Nanobody variants against a YjgF-like protein

The target is a YjgF-like protein from leotiomyceta.

Target sequence: MSKATRIPIRTQKAPLPPPFLSQGIVVGDMVFCSGQVGVNPATGKMVEGSIQERTKQILKNLGAVLEAGGSSLQDAVKMNIFLADMNDFAAVNEVYSSFFADPKPARTCVAVKTLPMGTDVEIECAGVVSSVPTRGSRL

Starting nanobody: QLQLVESGGGLVQAGGSMRLSCAASGFIDKYNMGWHRQAPGKQRELVAKIWQKMTKYDDSVKGRFTISRDNTKNTVYLQMNSLKVEDTAVYYCAAEDTSEPDGEDYWGQGTQVTVSS

Predicted structure:
């Protein structure tokens, strides 16, 4: 009876997951998010243009998943960034830096051979639960 | 289908205390559990919510009411202290499933709390 319950997160404010994964999992005081690519949840399509625009969309998607679990980007403790090309490091950091106040989350950034949908950036994260999630005020 | 049954309501004098219970028919770990109330002629309003170890209260009850849960008993509690006449209402237990974006909330039938002066 002391087994920790793993609670799946499902929010329409981020791209809905395929059937083989969850957007995120709440366990104890932690939220673990699946990696996000720059898909706009309203359109279901990859955001076009610069890697900066895709990074912005990714961080919004992760923020939505974290908030649905009772966390937020400001409660993130670990961010993992995967790039198709490390030459994009400065461009990604330009956007990324605007999303976090002190203390900054711990971070890993690495280059990989390929990413889902052939995109150039993917980010995953974990955060701490700090609030009661809100689904709106309707009953 | 989760079923919720409130108990513990009744008549109490102003300044008194009362503890409400909400027994669930299944595991409550995954729900954002809460208490709402509806006074005569008024809209139902949030009183308190609990998610994991986090709680949220309406400003009118902060410092007087405490929500808690016992997941091994599938039960949620509302400890109400320093009761006021304006706390008179039907109190409802609710469960919100965070894994369903448009999922249905589950509600109890309510328990009457009456605070007399």
């Amino acid at each position: 009876m002391s087994k920790a319950t793993r609670i799946p997160i499902r929010t329409q404010k981020a791209p809905l997951p395929p059937p083989f994964l969850s957007q995120g999992i709440v366990v104890g005081d932690m939220v673990f998010c699946s990696g996000q690519v720059g898909v706009n949840p309203a359109t279901g399509k990859m955001v076009e243009g610069s890697i900066q625009e895709r990074t912005k969309q990714i961080l919004k998607n992760l923020g939505a998943v974290l908030e649905a679990g009772g966390s937020s980007l400001q409660d993130a403790v670990k961010m993992n960034i995967f790039l198709a090309d490390m030459n994009d490091f400065a461009a990604v950091n330009e956007v990324y830096s605007s999303f976090f106040a002190d203390p900054k989350p711990a971070r890993t950034c690495v280059a990989v051979k390929t990413l889902p949908m052939g995109t150039d950036v993917e980010i995953e994260c974990a955060g701490v639960v700090s609030s009661v999630p809100t689904r709106g005020s309707r009953l | 289908q989760l079923q919720l049954v409130e108990s513990g309501g009744g008549l109490v004098q102003a300044g008194g205390s009362m503890r409400l219970s909400c027994a669930a028919s299944g595991f409550i770990d995954k729900y954002n559990m809460g208490w709402h109330r509806q006074a005569p002629g008024k809209q139902r309003e949030l009183v308190a919510k609990i998610w994991q170890k986090m709680t949220k209260y309406d400003d009118s009850v902060k410092g007087r009411f405490t929500i808690s849960r016992d997941n091994t008993k599938n039960t949620v509690y509302l400890q109400m202290n320093s009761l006021k006449v304006e706390d008179t209402a039907v109190y409802y237990c609710a469960a919100e499933d965070t894994s369903e974006p448009d999922g249905e909330d589950y509600w109890g039938q309510g328990t009457q709390v009456t605070v007399s002066s």

Every structure and binding outcome described here comes from computation, with no experimental measurement behind it.

1. With W51F and Q52S, the binder is predicted to hold the target far less tightly, and the starting design remains the reference. In that design's CDR2 loop, Trp51 lies against target Ile7, Val26, Val132 and Pro133 and hydrogen-bonds to the backbone of target Gly69, while binder Gln52 touches target Val26. The candidate cannot be placed reliably on the target. Both new side chains are smaller, and phenylalanine lacks tryptophan's hydrogen-bond donor, so either substitution could be responsible.

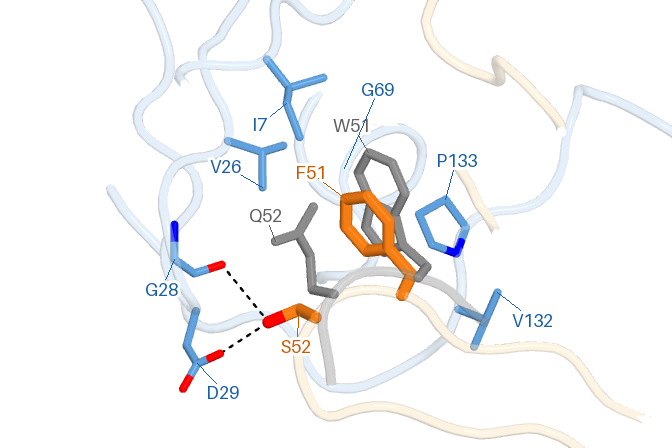
W51F and Q52S, with old side chains in gray, new ones in orange and target residues, including Ile7, Val26, Gly69 and Pro133, in blue. Here and below, any dashes link polar atoms that lie close in one sampled model; the description keeps to bonds found in a majority of the models.

2. W51P with E100D gives a far worse predicted binder, so neither substitution is kept. No dependable bound arrangement emerges. Proline removes the large aromatic ring at binder position 51 and constrains the backbone, whereas Glu100, in CDR3, only grazes target Arg10 and Arg135 in the reference. That makes W51P the likelier cause, although this pair cannot separate the two effects.

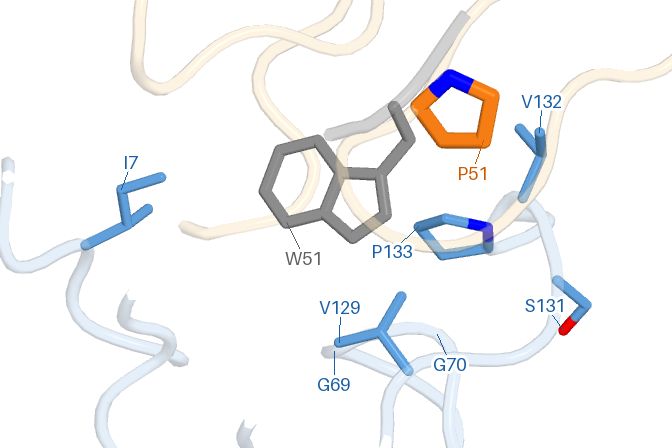
W51P, laid onto the earlier design's pose, near target Ile7, Gly69, Val132 and Pro133.

3. The T98V variant is expected to engage the target more strongly, and it becomes the reference. Thr98, in CDR3, only brushes target Ile7, Arg10, Ala68 and Pro133. Val98 rests against target Ile9, and its backbone hydrogen-bonds to the backbone of target Arg10. Valine has nearly the shape of threonine, with a methyl in place of the hydroxyl. It probably suits the nonpolar neighbor better and may help the two main chains line up.

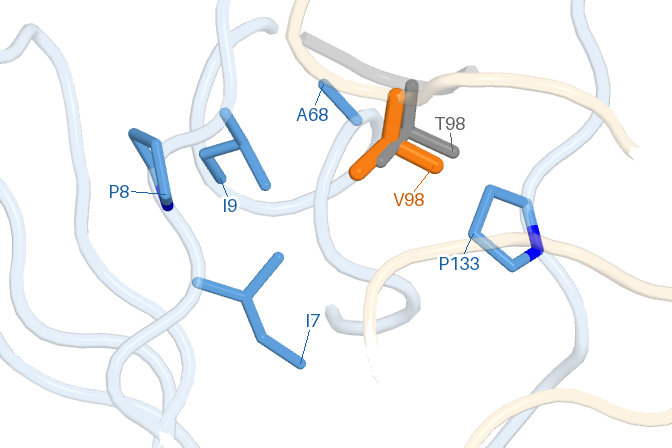
T98V among target Ile7, Pro8, Ile9, Ala68 and Pro133.

4. As a result of P101K, predicted affinity is lost, and the reference keeps its proline. Pro101, in CDR3, sits against target Arg10, while Lys101 makes only glancing contact with target Arg10 and Gln12. Binder Glu100 gains a main-chain hydrogen bond with target Arg10, but binder Ser99, Glu100 and Asp102 lose contacts with target Pro8, Arg135 and Gln12, respectively. A flexible, positively charged side chain may settle poorly beside an arginine and disturb the surrounding loop.

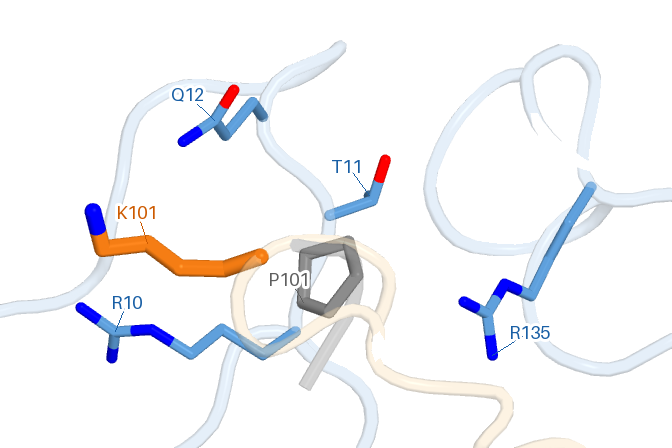
P101K with target Arg10, Thr11, Gln12 and Arg135.

5. According to the structural model, K53R leaves binding about the same, and it is not carried forward. Lys53, in CDR2, has no consistent partner in the reference, while Arg53 forms a salt bridge with the target's Asp29. An added contact need not improve a design. Here the attraction may be offset by the cost of drawing charged groups out of water and holding a long side chain still.

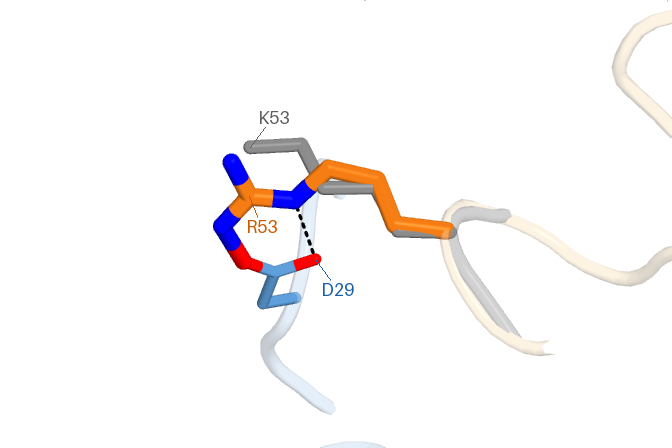
K53R beside the target's Asp29.

6. With N32I, the binder appears in the model to bind more tightly, and this substitution joins T98V in the reference. Asn32, in CDR1, hydrogen-bonds to the backbone of target Pro133, whereas Ile32 packs against that proline. Binder Met54 also loses its contact with target Val129. A plausible reading is that covering the nonpolar proline ring is worth more than a hydrogen bond that water could supply equally well.

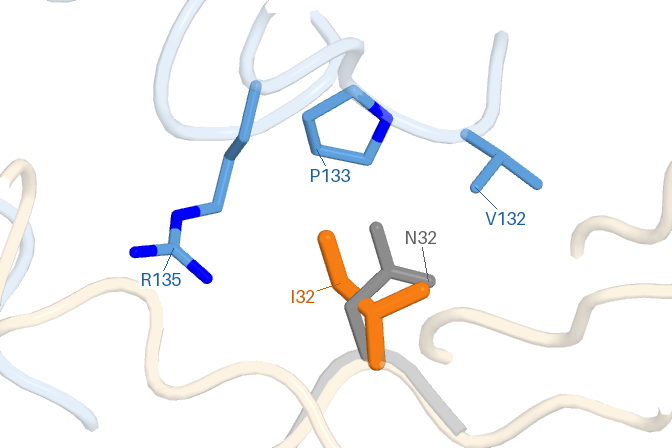
N32I with target Val132, Pro133 and Arg135.

7. Q52N makes for a worse predicted binder and is dropped. Binder Gln52 leans on target Val26; the shorter Asn52 instead touches target Val129 and hydrogen-bonds to the backbone of target Gly28. Elsewhere, binder Trp51 stops packing against target Gly69, and the backbone of binder Ser99 loses its hydrogen bond to target Arg10. Since both side chains end in an amide, glutamine's extra reach seems to matter, perhaps by letting the neighboring tryptophan sit snugly.

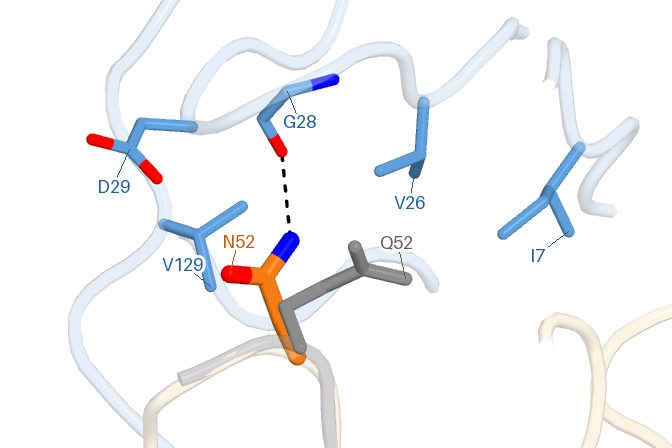
Q52N near target Val26, Gly28 and Val129.

8. The I32W variant's computed engagement with the target fades sharply, so the reference retains Ile32. The isoleucine fits against target Pro133, but with tryptophan there is no trustworthy placement of the binder from which to read contacts. The benefit of N32I evidently does not extend to every hydrophobic residue, and the bulky indole ring is probably too large for this spot.

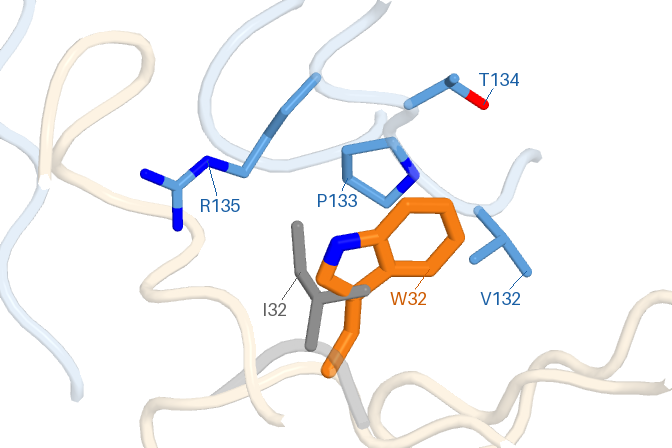
I32W alongside target Val132, Pro133, Thr134 and Arg135.

9. As a result of W51M, a great deal of predicted affinity is lost, and the reference stands. Binder Trp51 touches target Ile7, Val26, Gly69, Val132 and Pro133, bridging parts of the target that are far apart in sequence, and hydrogen-bonds to the Gly69 backbone. The methionine candidate yields no convincing complex. Methionine is hydrophobic but has neither a broad, rigid face nor a side-chain donor, which suggests that hydrophobicity alone is insufficient here.

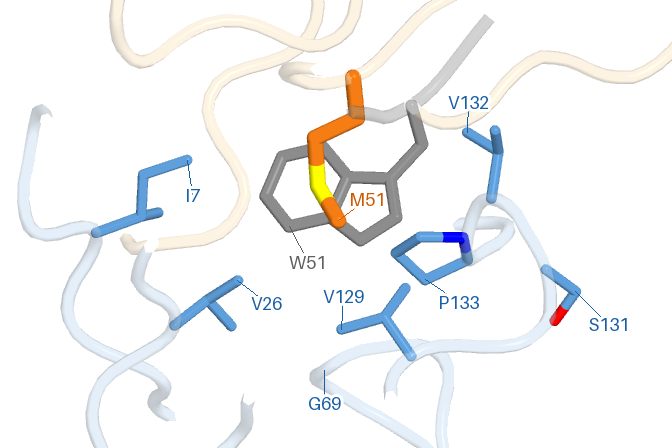
W51M among target Ile7, Val26, Gly69, Val132 and Pro133.

10. According to the structural model, W51Y greatly decreases binding, and it is set aside. Binder Tyr51 preserves the hydrogen bond to target Gly69 and touches target Val129, Val132 and Pro133, but no longer reaches Ile7 or Val26. Binder Ile32 gains target Val132, while binder Gln52 loses target Val26 and binder Val98 loses its contacts with target Ile9 and Arg10. Even an aromatic ring with a donor falls short, so tryptophan's particular size and shape are likely to matter.

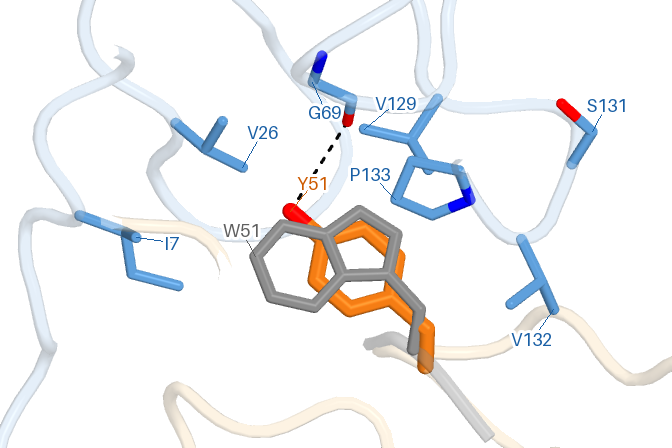
W51Y with target Ile7, Val26, Gly69, Val129, Val132 and Pro133.

11. With S99K and P101V, the binder is predicted to bind more tightly, and both CDR3 substitutions enter the reference. Like Ser99, Lys99 touches target Pro8, but it also lies against target Arg10, and its backbone hydrogen-bonds to target Arg138 instead of Arg10. Val101 keeps proline's contacts with target Arg10 and Thr11, adds Gln12, and trades a backbone hydrogen bond to target Arg135 for one with the Arg10 main chain. Binder Glu100 gains hydrogen bonds to that main chain and to target Thr11, and binder Gln52 gains one to the backbone of target Gly28. In exchange, Glu100 loses its salt bridge with target Arg10, and binder Val98 loses its contacts with target Ile9 and Arg10. Valine has the backbone NH that proline lacks, which may favor this pairing of main chains, but neither substitution can be credited alone.

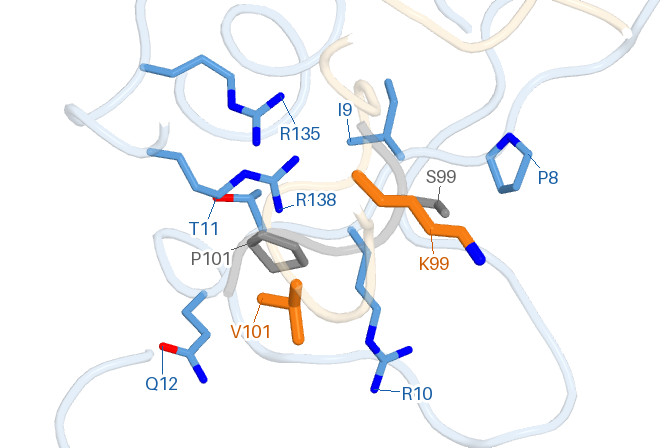
S99K and P101V near target Pro8, Arg10, Thr11, Gln12, Arg135 and Arg138.

12. D29H brings essentially no change in predicted binding, and the reference keeps its aspartate. The binder's Asp29, in CDR1, touches target Thr5 and hydrogen-bonds to it. His29 gives up the hydrogen bond but rests on both Thr5 and Ile7 of the target. The added packing may roughly repay the lost polar contact, suggesting some tolerance at this position.

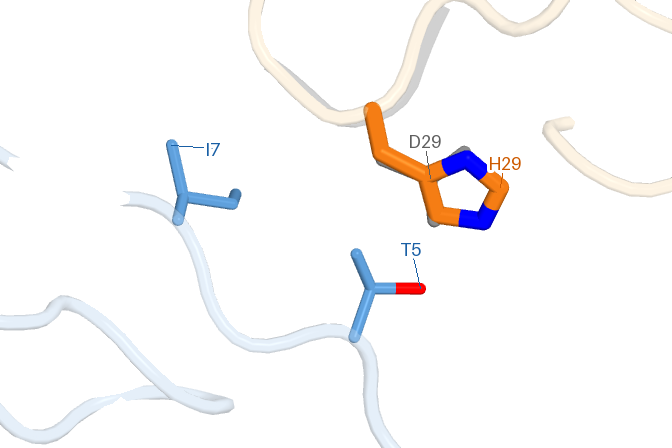
The binder's D29H beside target Thr5 and Ile7.

13. The variant carrying W51M and Q52N is expected to engage the target more weakly and is not adopted. Binder Met51 retains only target Pro133 from tryptophan's partners. Binder Asn52 keeps the hydrogen bond to target Gly28 but leaves Val26 and Val129. Contacts shift farther away too: binder Lys53 loses a salt bridge with target Asp29, for example, while binder Asp105 gains one with target Arg135. Thinner packing around CDR2 probably explains the decline. It is milder than for W51M alone, but the references differ, and the contacts do not show why.

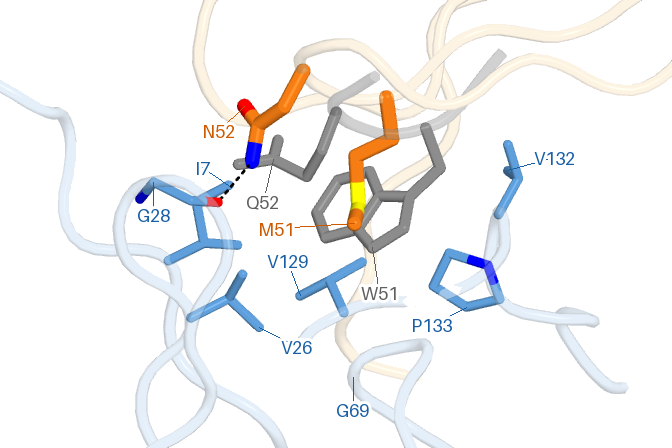
W51M and Q52N among target Ile7, Val26, Gly28, Gly69, Val129 and Pro133.

14. As a result of Q52D and K99S, computed affinity falls steeply, leaving the reference unchanged. Binder Asp52 merely skims target Gly28, without glutamine's hydrogen bond or its packing against target Val26 and Val129. Binder Ser99 keeps the backbone hydrogen bond to target Arg138 but loses lysine's contacts with target Pro8 and Arg10. Among other shifts, binder Trp51 lets go of target Gly69. A short, charged side chain may suit the target's valines poorly, though the return to serine could also contribute.

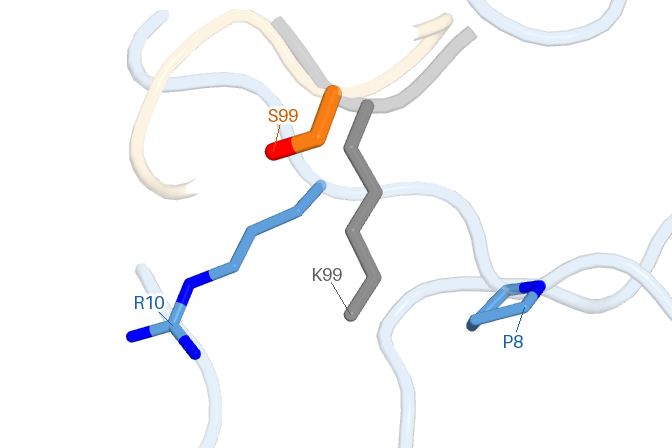
K99S with target Pro8 and Arg10.

15. According to the structural model, I32P with W51Y severely decreases binding, and both are discarded. In the reference, binder Ile32 and Trp51 each touch target Pro133; the candidate's position on the target is too uncertain to interpret. W51Y is already very unfavorable alone, so this result says little about I32P, although proline could distort CDR1.

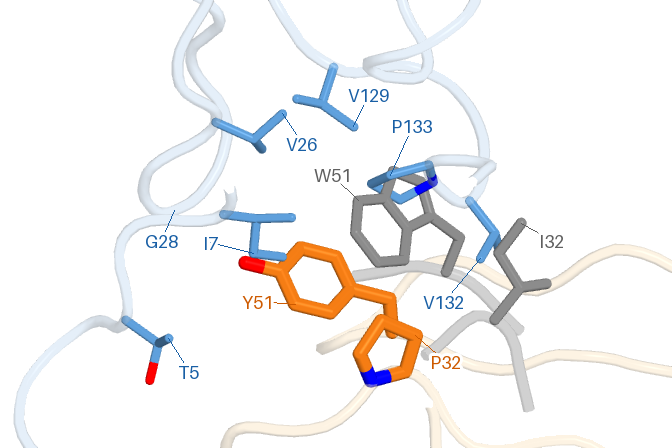
I32P and W51Y near target Ile7, Val26, Val132 and Pro133.

16. With W51Y and V101F, the binder is predicted to bind much less tightly, and the reference holds. Binder Phe101 keeps valine's packing against target Arg10, Thr11 and Gln12 and extends to Leu16, but loses the main-chain hydrogen bond with Arg10. Binder Tyr51 again bonds to target Gly69 while missing Ile7 and Val26, and binder Gln52 loses its contacts with target Val26 and Gly28. The resemblance to candidate 10 points toward the tyrosine, leaving the effect of V101F itself unknown.

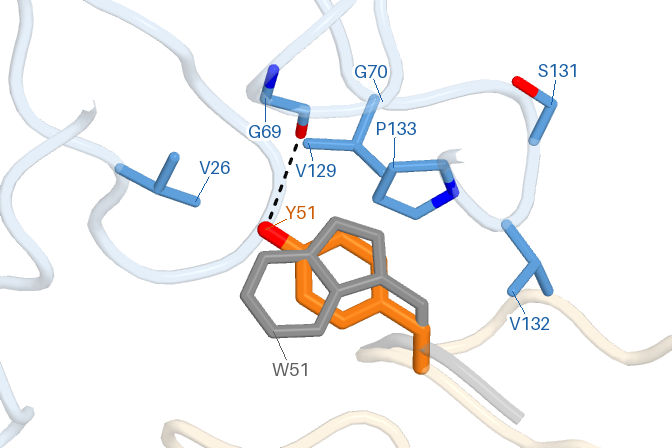
W51Y beside target Val26, Gly69, Val129, Val132 and Pro133.

17. D97Y with E100Q gives a far worse binder in the model, and neither CDR3 substitution is kept. The backbone of binder Asp97 hydrogen-bonds to target Arg135 and Arg138, while that of Tyr97 reaches only Arg135. Gln100 reproduces the contacts of Glu100. Binder Lys99 loses target Pro8, and binder Ile32 gains target Arg135. These modest changes hardly explain so large a drop. Removing two negative charges near the target's arginines may weaken longer-range attraction, or tyrosine may alter the loop's shape.

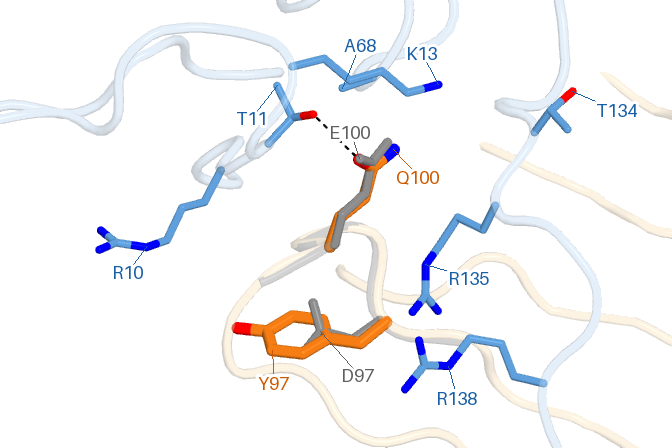
D97Y and E100Q with target Arg10, Thr11, Arg135 and Arg138.

The best design overall is candidate 11, which carries N32I, T98V, S99K and P101V. It is predicted to bind far better than the starting nanobody, and its interface is modelled with confidence.

Final sequence: QLQLVESGGGLVQAGGSMRLSCAASGFIDKYIMGWHRQAPGKQRELVAKIWQKMTKYDDSVKGRFTISRDNTKNTVYLQMNSLKVEDTAVYYCAAEDVKEVDGEDYWGQGTQVTVSS

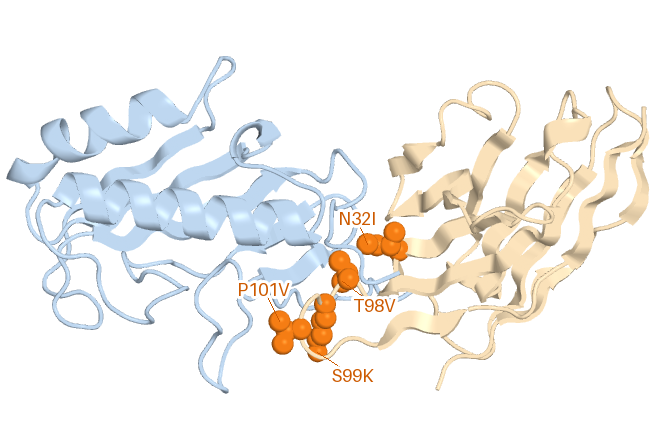
The whole final complex, with the target in pale blue, the binder in pale orange and side chains that differ from the start as orange spheres.

Against this target, the predictions favor a binder anchored by Trp51, whose broad ring spans target Ile7, Val26, Val132 and Pro133 while hydrogen-bonding to the Gly69 backbone. Next to it they favor Gln52, long enough to touch target Val26 and Val129 and bond to Gly28. Binder position 32 does best with a medium-sized hydrophobic residue, isoleucine, against target Pro133. Binder positions 29 and 53 seem more forgiving, accepting histidine and arginine, respectively.

In CDR3, the predictions favor Val98 and the pairing of Lys99 with Val101, in a loop that makes main-chain hydrogen bonds with target Arg10. The loop's acidic residues also look worth preserving: binder Glu96, Asp102 and Asp105 form salt bridges with target Arg135, Arg10 and Arg138, respectively, although no candidate tests them. The changes to avoid, on these predictions, are replacing binder Trp51, even with another aromatic residue, shortening Gln52, putting tryptophan at position 32 or lysine at position 101, and combining D97Y with E100Q.